Editing a nanobody against Enhancer of rudimentary homolog

The target was Enhancer of rudimentary homolog from Cafeteria roenbergensis: MAAAAPADFSPALEKRVSRGSHTIVLVQLLPEITSRTYHDFERLDEALDGVIKMYEHRLAELNPGVTQFSYELADLFKYLVSLADIAFLVFDPHTLKYDSYPVSWVQHQIYTRMRGSAAAE

The starting nanobody, numbered sequentially along its chain, was: EVQLVESGGGLVQAGGSLRLSCAASGRTFSDFAMGWFRQAPGKERTFVARIDPFDGSTYYADSVKGRFTISRDNAKNTVYLQMNSLKPEDTAIYYCAAKPYSLRRPNTDYWGQGTQVTVSS

Predicted starting complex, target first:
Amino acid sequence: MAAAAPADFSPALEKRVSRGSHTIVLVQLLPEITSRTYHDFERLDEALDGVIKMYEHRLAELNPGVTQFSYELADLFKYLVSLADIAFLVFDPHTLKYDSYPVSWVQHQIYTRMRGSAAAE
Amino acid sequence: EVQLVESGGGLVQAGGSLRLSCAASGRTFSDFAMGWFRQAPGKERTFVARIDPFDGSTYYADSVKGRFTISRDNAKNTVYLQMNSLKPEDTAIYYCAAKPYSLRRPNTDYWGQGTQVTVSS
């Protein structure tokens, strides 16, 4: 299969974000402000993997003795919404600033990565 | 386990319209990608249309763009293919398909039995 990018579909809908951009994941697990933490990643893809691993760690806590999990993408999405807060700060090399992205954007990034190219069916 | 049953096929004159339905059973499919494929006699099955979960994005083969519309009704667990301006080359068996998005397990696509669409000149 060729690795050519598909034609641009919706110019106003999505801001193009470099997948190699440094990304800071801000998380508040519980309503208490003391539960705030952050994790930084060299690349957006690694940050998305980090969010997946965070959910899998929670599954392991809830299921002692279980070493392998399978789950639906919708279950991960429900977990992310259940957090008191989560946001991605993604570096934009053109402005030299971090742009903030909400949980809905994070969910979309995970989904589109799992979906793959729109032309590959 | 998901079972898919297509209906709405038949014989129609060129320029006419048909609406195909695909009813899913076994579990709610709101988090599945749903699609239509078709196979003419002696030919390989080819992609027609897809509707994604979550964001509802739709994709079409070039040969049907502007003529066919895919939609879904999650309350009825049903996907539709509205086919307008039908041409003899649209003659085929039309299959409904469903793709789950599961993590940490193989994703097996589900297929219906097919419904015949015949477009006479």
């Amino acid at each position: 299969m060729a690795a050519a990018a598909p034609a641009d579909f919706s110019p106003a809908l999505e801001k193009r974000v470099s997948r190699g951009s440094h990304t800071i994941v801000l998380v508040q697990l519980l309503p208490e402000i003391t539960s705030r933490t952050y994790h930084d990643f060299e690349r957006l893809d690694e940050a998305l993997d980090g969010v997946i691993k965070m959910y899998e760690h929670r599954l392991a806590e809830l299921n002692p003795g279980v070493t392998q999990f399978s789950y639906e993408l919708a279950d991960l999405f429900k977990y992310l919404v259940s957090l008191a807060d989560i946001a991605f700060l993604v570096f934009d090399p053109h402005t030299l600033k971090y742009d903030s992205y909400p949980v809905s954007w994070v969910q979309h990034q995970i989904y589109t990565r799992m979906r793959g190219s729109a032309a590959a069916e | 386990e998901v079972q898919l049953v297509e209906s709405g096929g038949g014989l129609v004159q060129a320029g006419g319209s048909l609406r195909l339905s695909c009813a899913a059973s076994g579990r709610t499919f709101s988090d599945f990608a749903m699609g239509w494929f078709r196979q003419a006699p002696g030919k390989e099955r080819t992609f027609v249309a897809r509707i994604d979960p979550f964001d509802g994005s739709t994709y079409y083969a070039d040969s049907v763009k502007g003529r066919f519309t895919i939609s879904r009704d999650n309350a009825k667990n049903t996907v539709y293919l509205q086919m307008n301006s039908l041409k003899p080359e649209d003659t085929a068996i039309y299959y409904c398909a469903a793709k789950p998005y599961s993590l940490r397990r193989p994703n097996t696509d589900y297929w219906g039995q097919g419904t015949q669409v015949t477009v006479s000149s």

All structures and binding outcomes here came from computational prediction rather than measurement.

The first design combined the binder edits Asp52Glu, Pro100Val, Ser102Arg and Asp109Thr. In CDR2, Asp52 had hydrogen-bonded to target Tyr111 and formed a salt bridge with target Arg115. In CDR3, Ser102 had hydrogen-bonded to target Glu72, while Pro100 and Asp109 lacked steady contacts. With these edits, predicted binding improved, and the design became the parent sequence, the base for further edits. Arg102 bonded to target Ser70 and paired with Glu72, against which binder Val100 now rested. Glu52 kept the hydrogen bond, and Thr109 stayed clear. Fuller coverage of target Glu72 may have helped, but no edit could be credited alone.

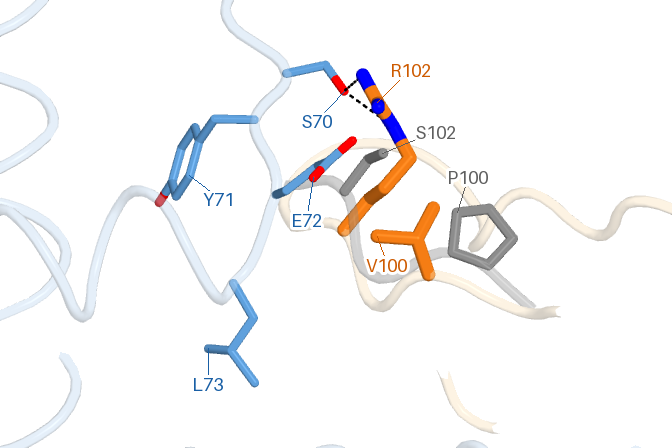
Ser102Arg and Pro100Val beside target Ser70 to Leu73, with old side chains gray, new ones orange and target residues blue. The close-ups each come from a single predicted structure, whose polar contacts are dashed; the text follows the consensus of the predictions, so the two can differ.

The next design carried Asp31Ser, Leu103Arg, Arg104Lys and Arg105Asn. Binder Leu103 had nestled among target Ile52, Tyr71, Leu73 and Met114, while Asp31, Arg104 and Arg105 had met target Ala74, Glu56 and Ser70, respectively. This variant was predicted to bind less strongly than the parent sequence. Arg103 reached target Glu56 but left Ile52 and Leu73, and the binder shifted. Putting a charge in a hydrophobic pocket was a plausible cost, though the other edits may have contributed.

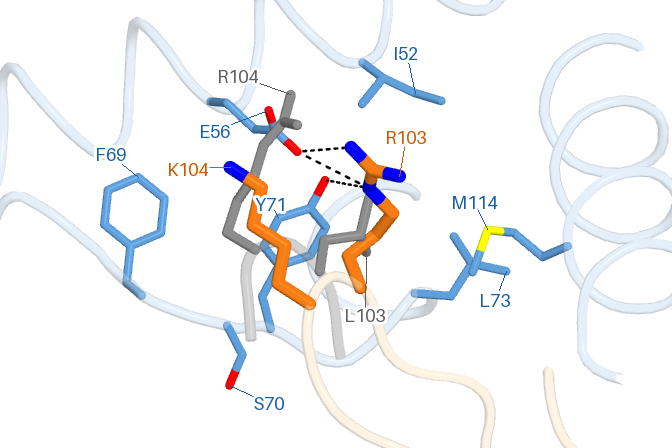
Leu103Arg and Arg104Lys with target Ile52, Glu56, Tyr71, Leu73 and Met114.

Arg105Ala shortened a CDR3 side chain that had lain against target Ser70. In this variant, modelled recognition of the target was better, and the edit was kept. Ala105 only grazed the serine, and binder Arg104 settled against it, although Arg102 lost its salt bridge to target Glu72. The small residue may have made room for its neighbor.

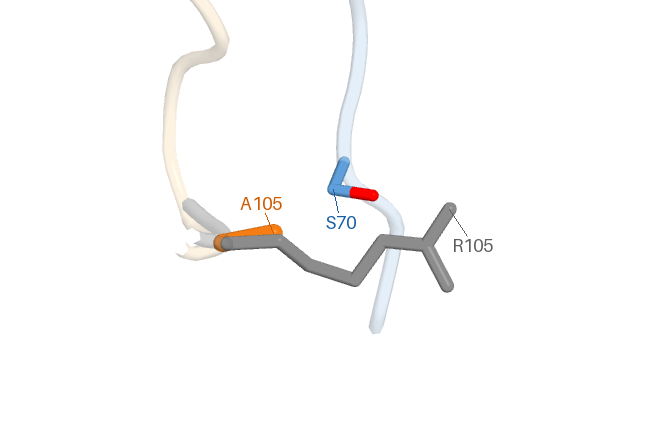
Arg105Ala beside target Ser70.

Ala105Phe replaced that lightly touching alanine with an aromatic ring. Once the edit was made, predicted recognition deteriorated, so alanine stayed. Phe105 leaned on target Ser70 and binder Arg104 lost that contact, while the Arg102 salt bridge returned. This mirrored the previous design, suggesting that bulk at 105 competed with Arg104.

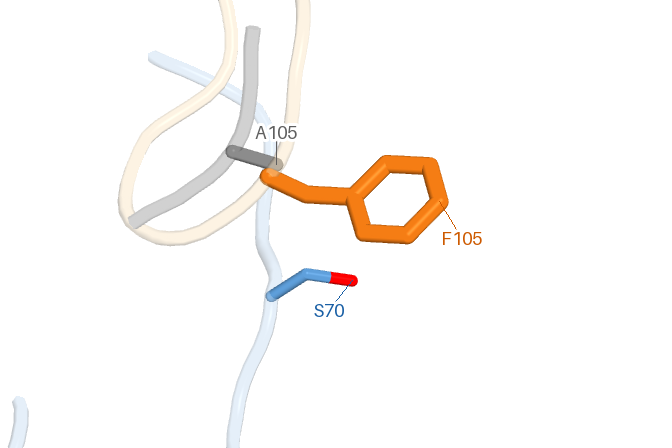
Ala105Phe beside target Ser70.

Arg102Tyr changed a binder residue that had hydrogen-bonded to target Ser70 and lain along Glu72. With tyrosine, computed binding weakened. The ring contacted target Tyr71 and Glu72, but the hydrogen bond was gone. A flexible, positive donor probably suited this polar, acidic loop better.

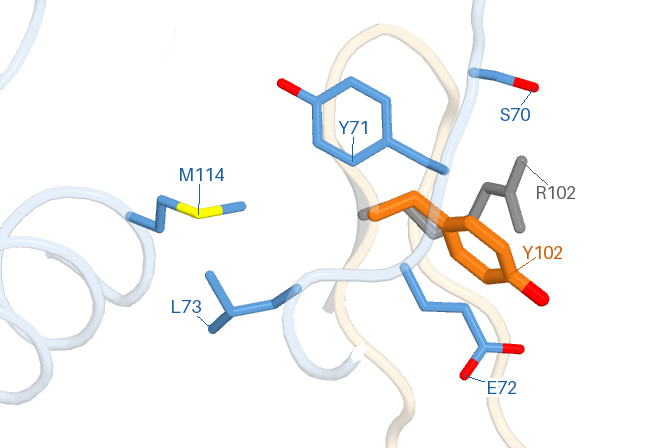
Arg102Tyr with target Ser70, Tyr71 and Glu72.

Another design joined Arg27Ser, Phe54Trp, Arg102Gln and Leu103Asn. Arg27 in CDR1 had paired with target Glu72, and Phe54 in CDR2 had touched target Phe9, Phe77 and Tyr111. Arg102 had bonded to target Ser70, and Leu103 had filled the hydrophobic pocket. The variant was expected to bind far less strongly than the parent sequence. It could not be placed reliably on the target, so its contacts were unknown. A polar residue at 103 was again a suspect, but only one of several.

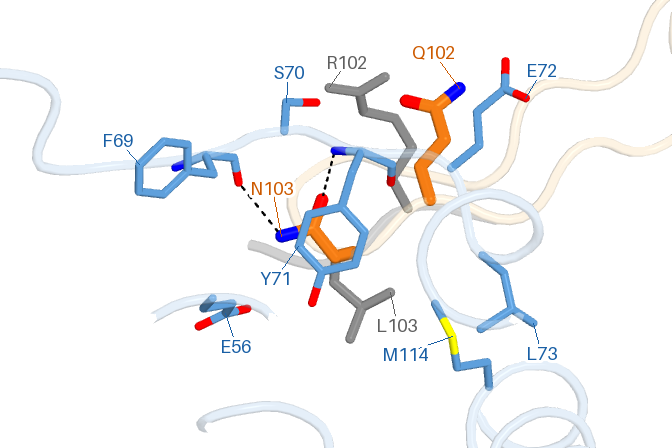
Leu103Asn and Arg102Gln with target Glu56, Phe69 to Leu73, and Met114.

Phe54Val removed the binder ring that had sat among target Phe9, Phe77 and Tyr111. In this variant, predicted recognition was poorer. Valine reached only Phe77, so it was probably too short to span the aromatic patch, despite being hydrophobic.

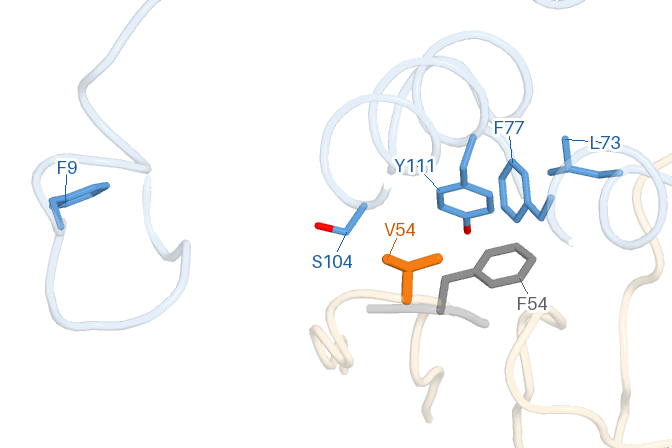
Phe54Val with target Phe9, Phe77 and Tyr111.

Ser57Lys lengthened a CDR2 residue that had just brushed target Arg115. After the edit, computed recognition continued essentially unaltered, and the parent sequence kept serine. Lysine brought its positive charge near the arginine, but its flexibility may have limited the repulsion.

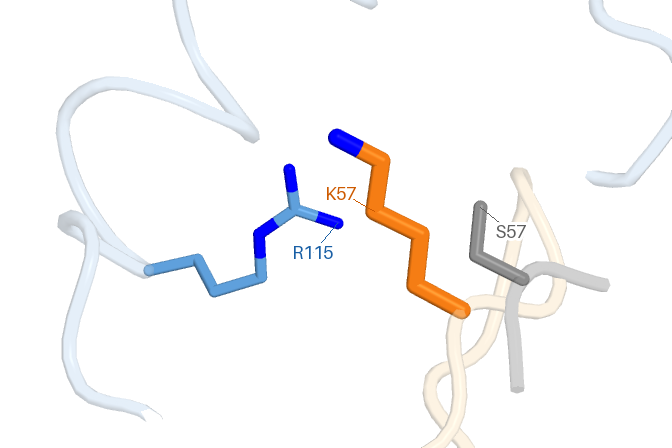
Ser57Lys beside target Arg115.

Arg27Lys, Pro53Leu, Arg104Tyr and Asn107Gln came together. Binder Arg27 and Arg104 had formed salt bridges with target Glu72 and Glu56, respectively, Pro53 had rested on target Tyr111, and Asn107 had no steady partner. With these edits, predicted binding weakened sharply. Lys27 preserved its bridge and Gln107 skimmed the target, but Leu53 made no lasting contact and Tyr104 traded the charge pair for a hydrogen bond and packing. The changes at 53 and 104 were likely costs, though their effects could not be separated.

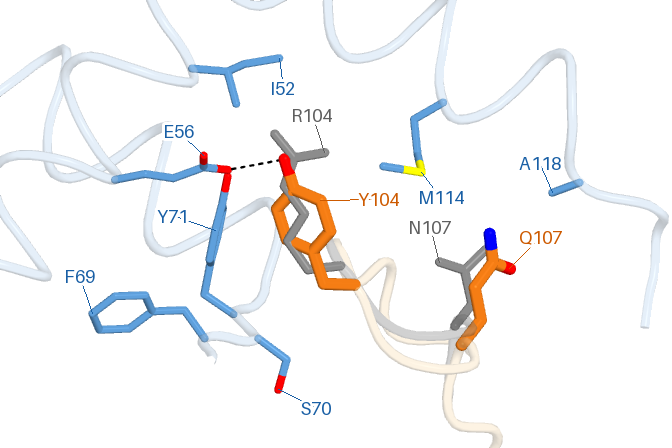
Arg104Tyr and Asn107Gln with target Glu56, Ser70, Tyr71, Met114 and Ala118.

Phe54Tyr added a hydroxyl to the binder ring lying against target Phe9, Phe77 and Tyr111. The variant was modelled to bind more strongly than the parent sequence and replaced it. Tyr54 touched the same residues, so the contacts did not explain the gain.

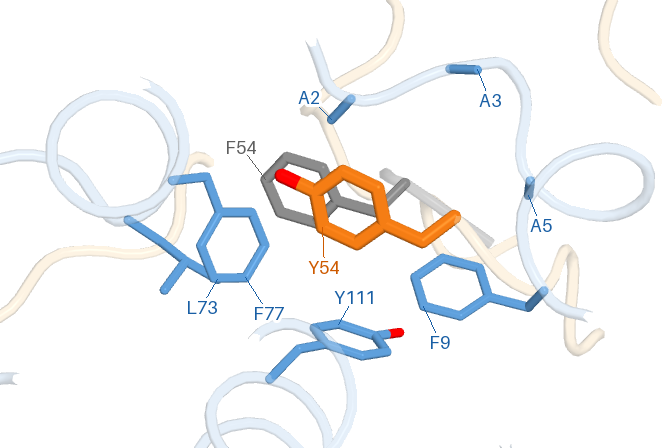
Phe54Tyr with target Phe9, Phe77 and Tyr111.

Tyr101Phe took the hydroxyl from a CDR3 residue that had contacted target Leu73, Tyr111 and Met114. In this variant, computed recognition was poorer. Phe101 kept the backbone hydrogen bond to target Leu73 but lost Met114. Binder Pro53 also lost its backbone hydrogen bond to target Tyr111, and binder Asp55 its salt bridge to target Arg115. The hydroxyl may have helped seat both binder loops against this helix.

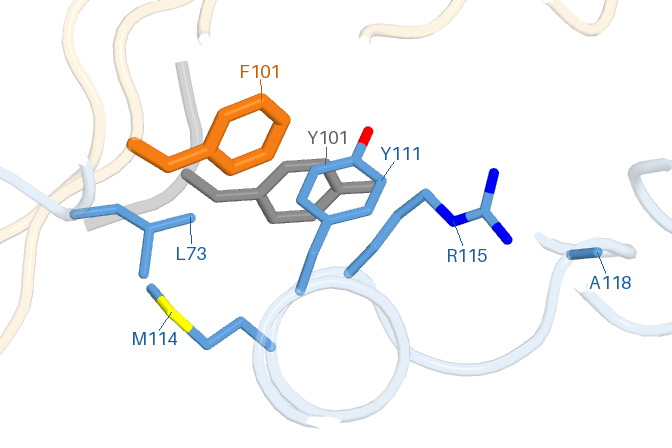
Tyr101Phe with target Leu73, Tyr111, Met114 and Arg115.

Pro53Thr replaced the CDR2 proline that had engaged target Tyr111 through both packing and its backbone. Once this edit was made, predicted recognition deteriorated greatly. Thr53 held no steady contact, and neighboring Tyr54 picked up target Gln107 and His108, suggesting a rearranged loop. Leucine had lost contact here too, so proline's rigid ring probably maintained the shape that fitted the target.

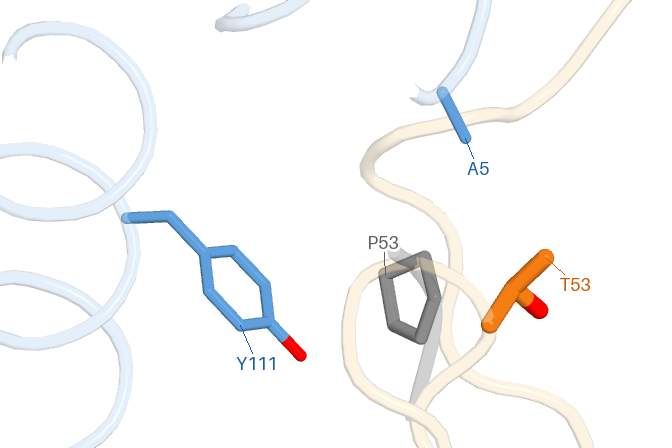
Pro53Thr with target Ala5 and Tyr111.

Asp55Asn neutralized the CDR2 residue that had paired with target Arg115. With asparagine, modelled binding weakened. Asn55 lay against target His108 instead, and the Pro53 backbone bond disappeared. Binder Glu52 took over the pairing with the arginine, apparently without making up the loss. Because the two side chains are similar in size, charge was the likely difference.

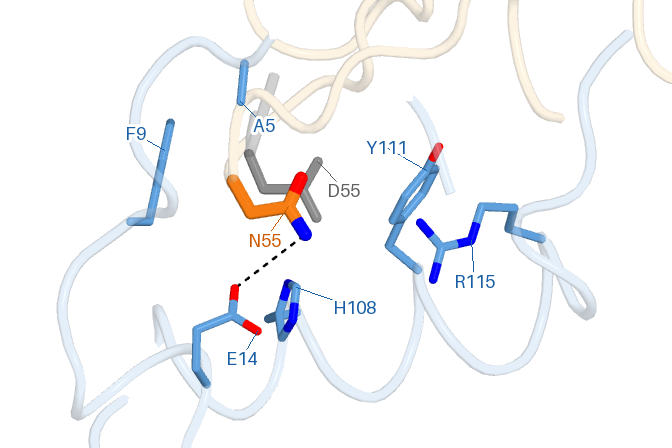
Asp55Asn with target His108, Tyr111 and Arg115.

Asp55Ser put a small polar residue in place of the same salt-bridging aspartate. This variant was predicted to bind less strongly than the parent sequence. Ser55 made only glancing contact with target Glu14 and His108, and binder Arg27, Pro53 and Arg102 lost polar interactions. A hydroxyl seemed unable to substitute for the charge.

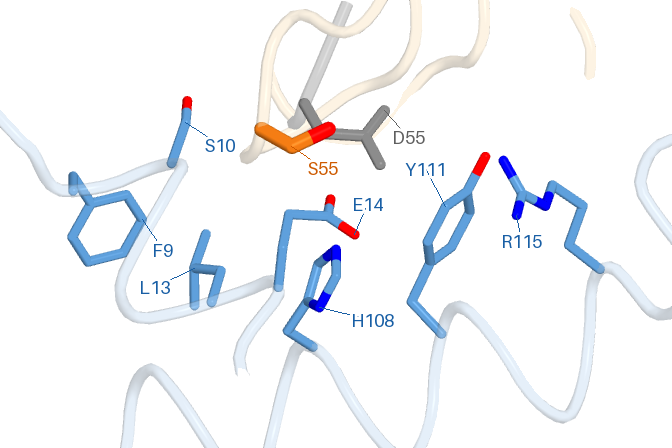
Asp55Ser with target Glu14, His108 and Arg115.

Asp55Leu exchanged that partner of target Arg115 for a hydrophobic side chain. In this variant, predicted recognition was poorer. Leu55 settled against target Phe9, Glu14 and His108, but the salt bridge was gone, as were the Arg27 bridge and the Pro53 backbone bond. Every replacement at 55 thus pointed to the value of its negative charge.

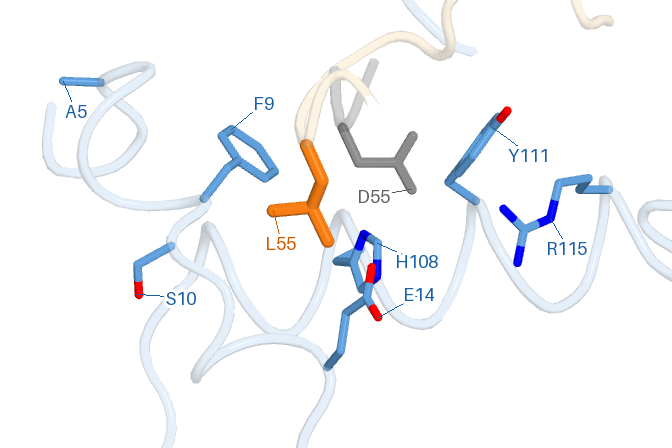
Asp55Leu with target Phe9, Glu14, His108 and Arg115.

The best design overall carried Asp52Glu, Phe54Tyr, Pro100Val, Ser102Arg, Arg105Ala and Asp109Thr. It was predicted to bind far better than the starting nanobody, with a confidently modelled interface. Its sequence was: EVQLVESGGGLVQAGGSLRLSCAASGRTFSDFAMGWFRQAPGKERTFVARIEPYDGSTYYADSVKGRFTISRDNAKNTVYLQMNSLKPEDTAIYYCAAKVYRLRAPNTTYWGQGTQVTVSS

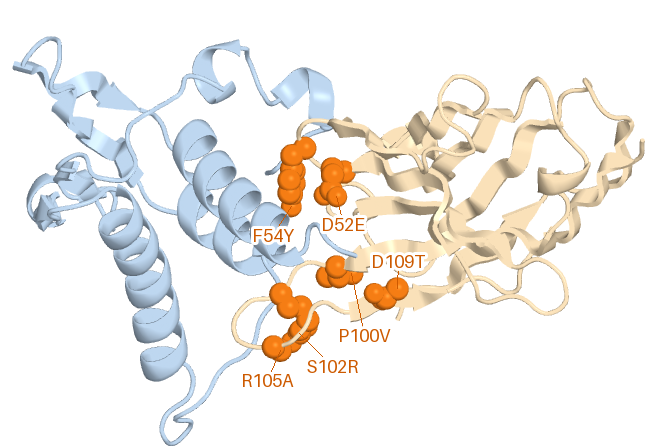
The final complex, with the target pale blue, the binder pale orange and the changed side chains as orange spheres.

In CDR2, the predictions favored proline at 53 against target Tyr111, an aromatic ring at 54 (preferably tyrosine) across target Phe9, Phe77 and Tyr111, and aspartate at 55 opposite target Arg115. In CDR3, they favored tyrosine at 101 beside target Leu73 and Met114, arginine at 102 reaching target Ser70, and a small residue at 105. Less certain, because they were edited only in groups, were hydrophobic Leu103 in its pocket, Glu52 bonding to target Tyr111, and positive Arg27 and Arg104 facing target Glu72 and Glu56. The predictions argued against replacing the binder's Pro53, shrinking 54, neutralizing 55, removing the hydroxyl at 101 or enlarging 105, and more tentatively against a polar or charged residue at 103.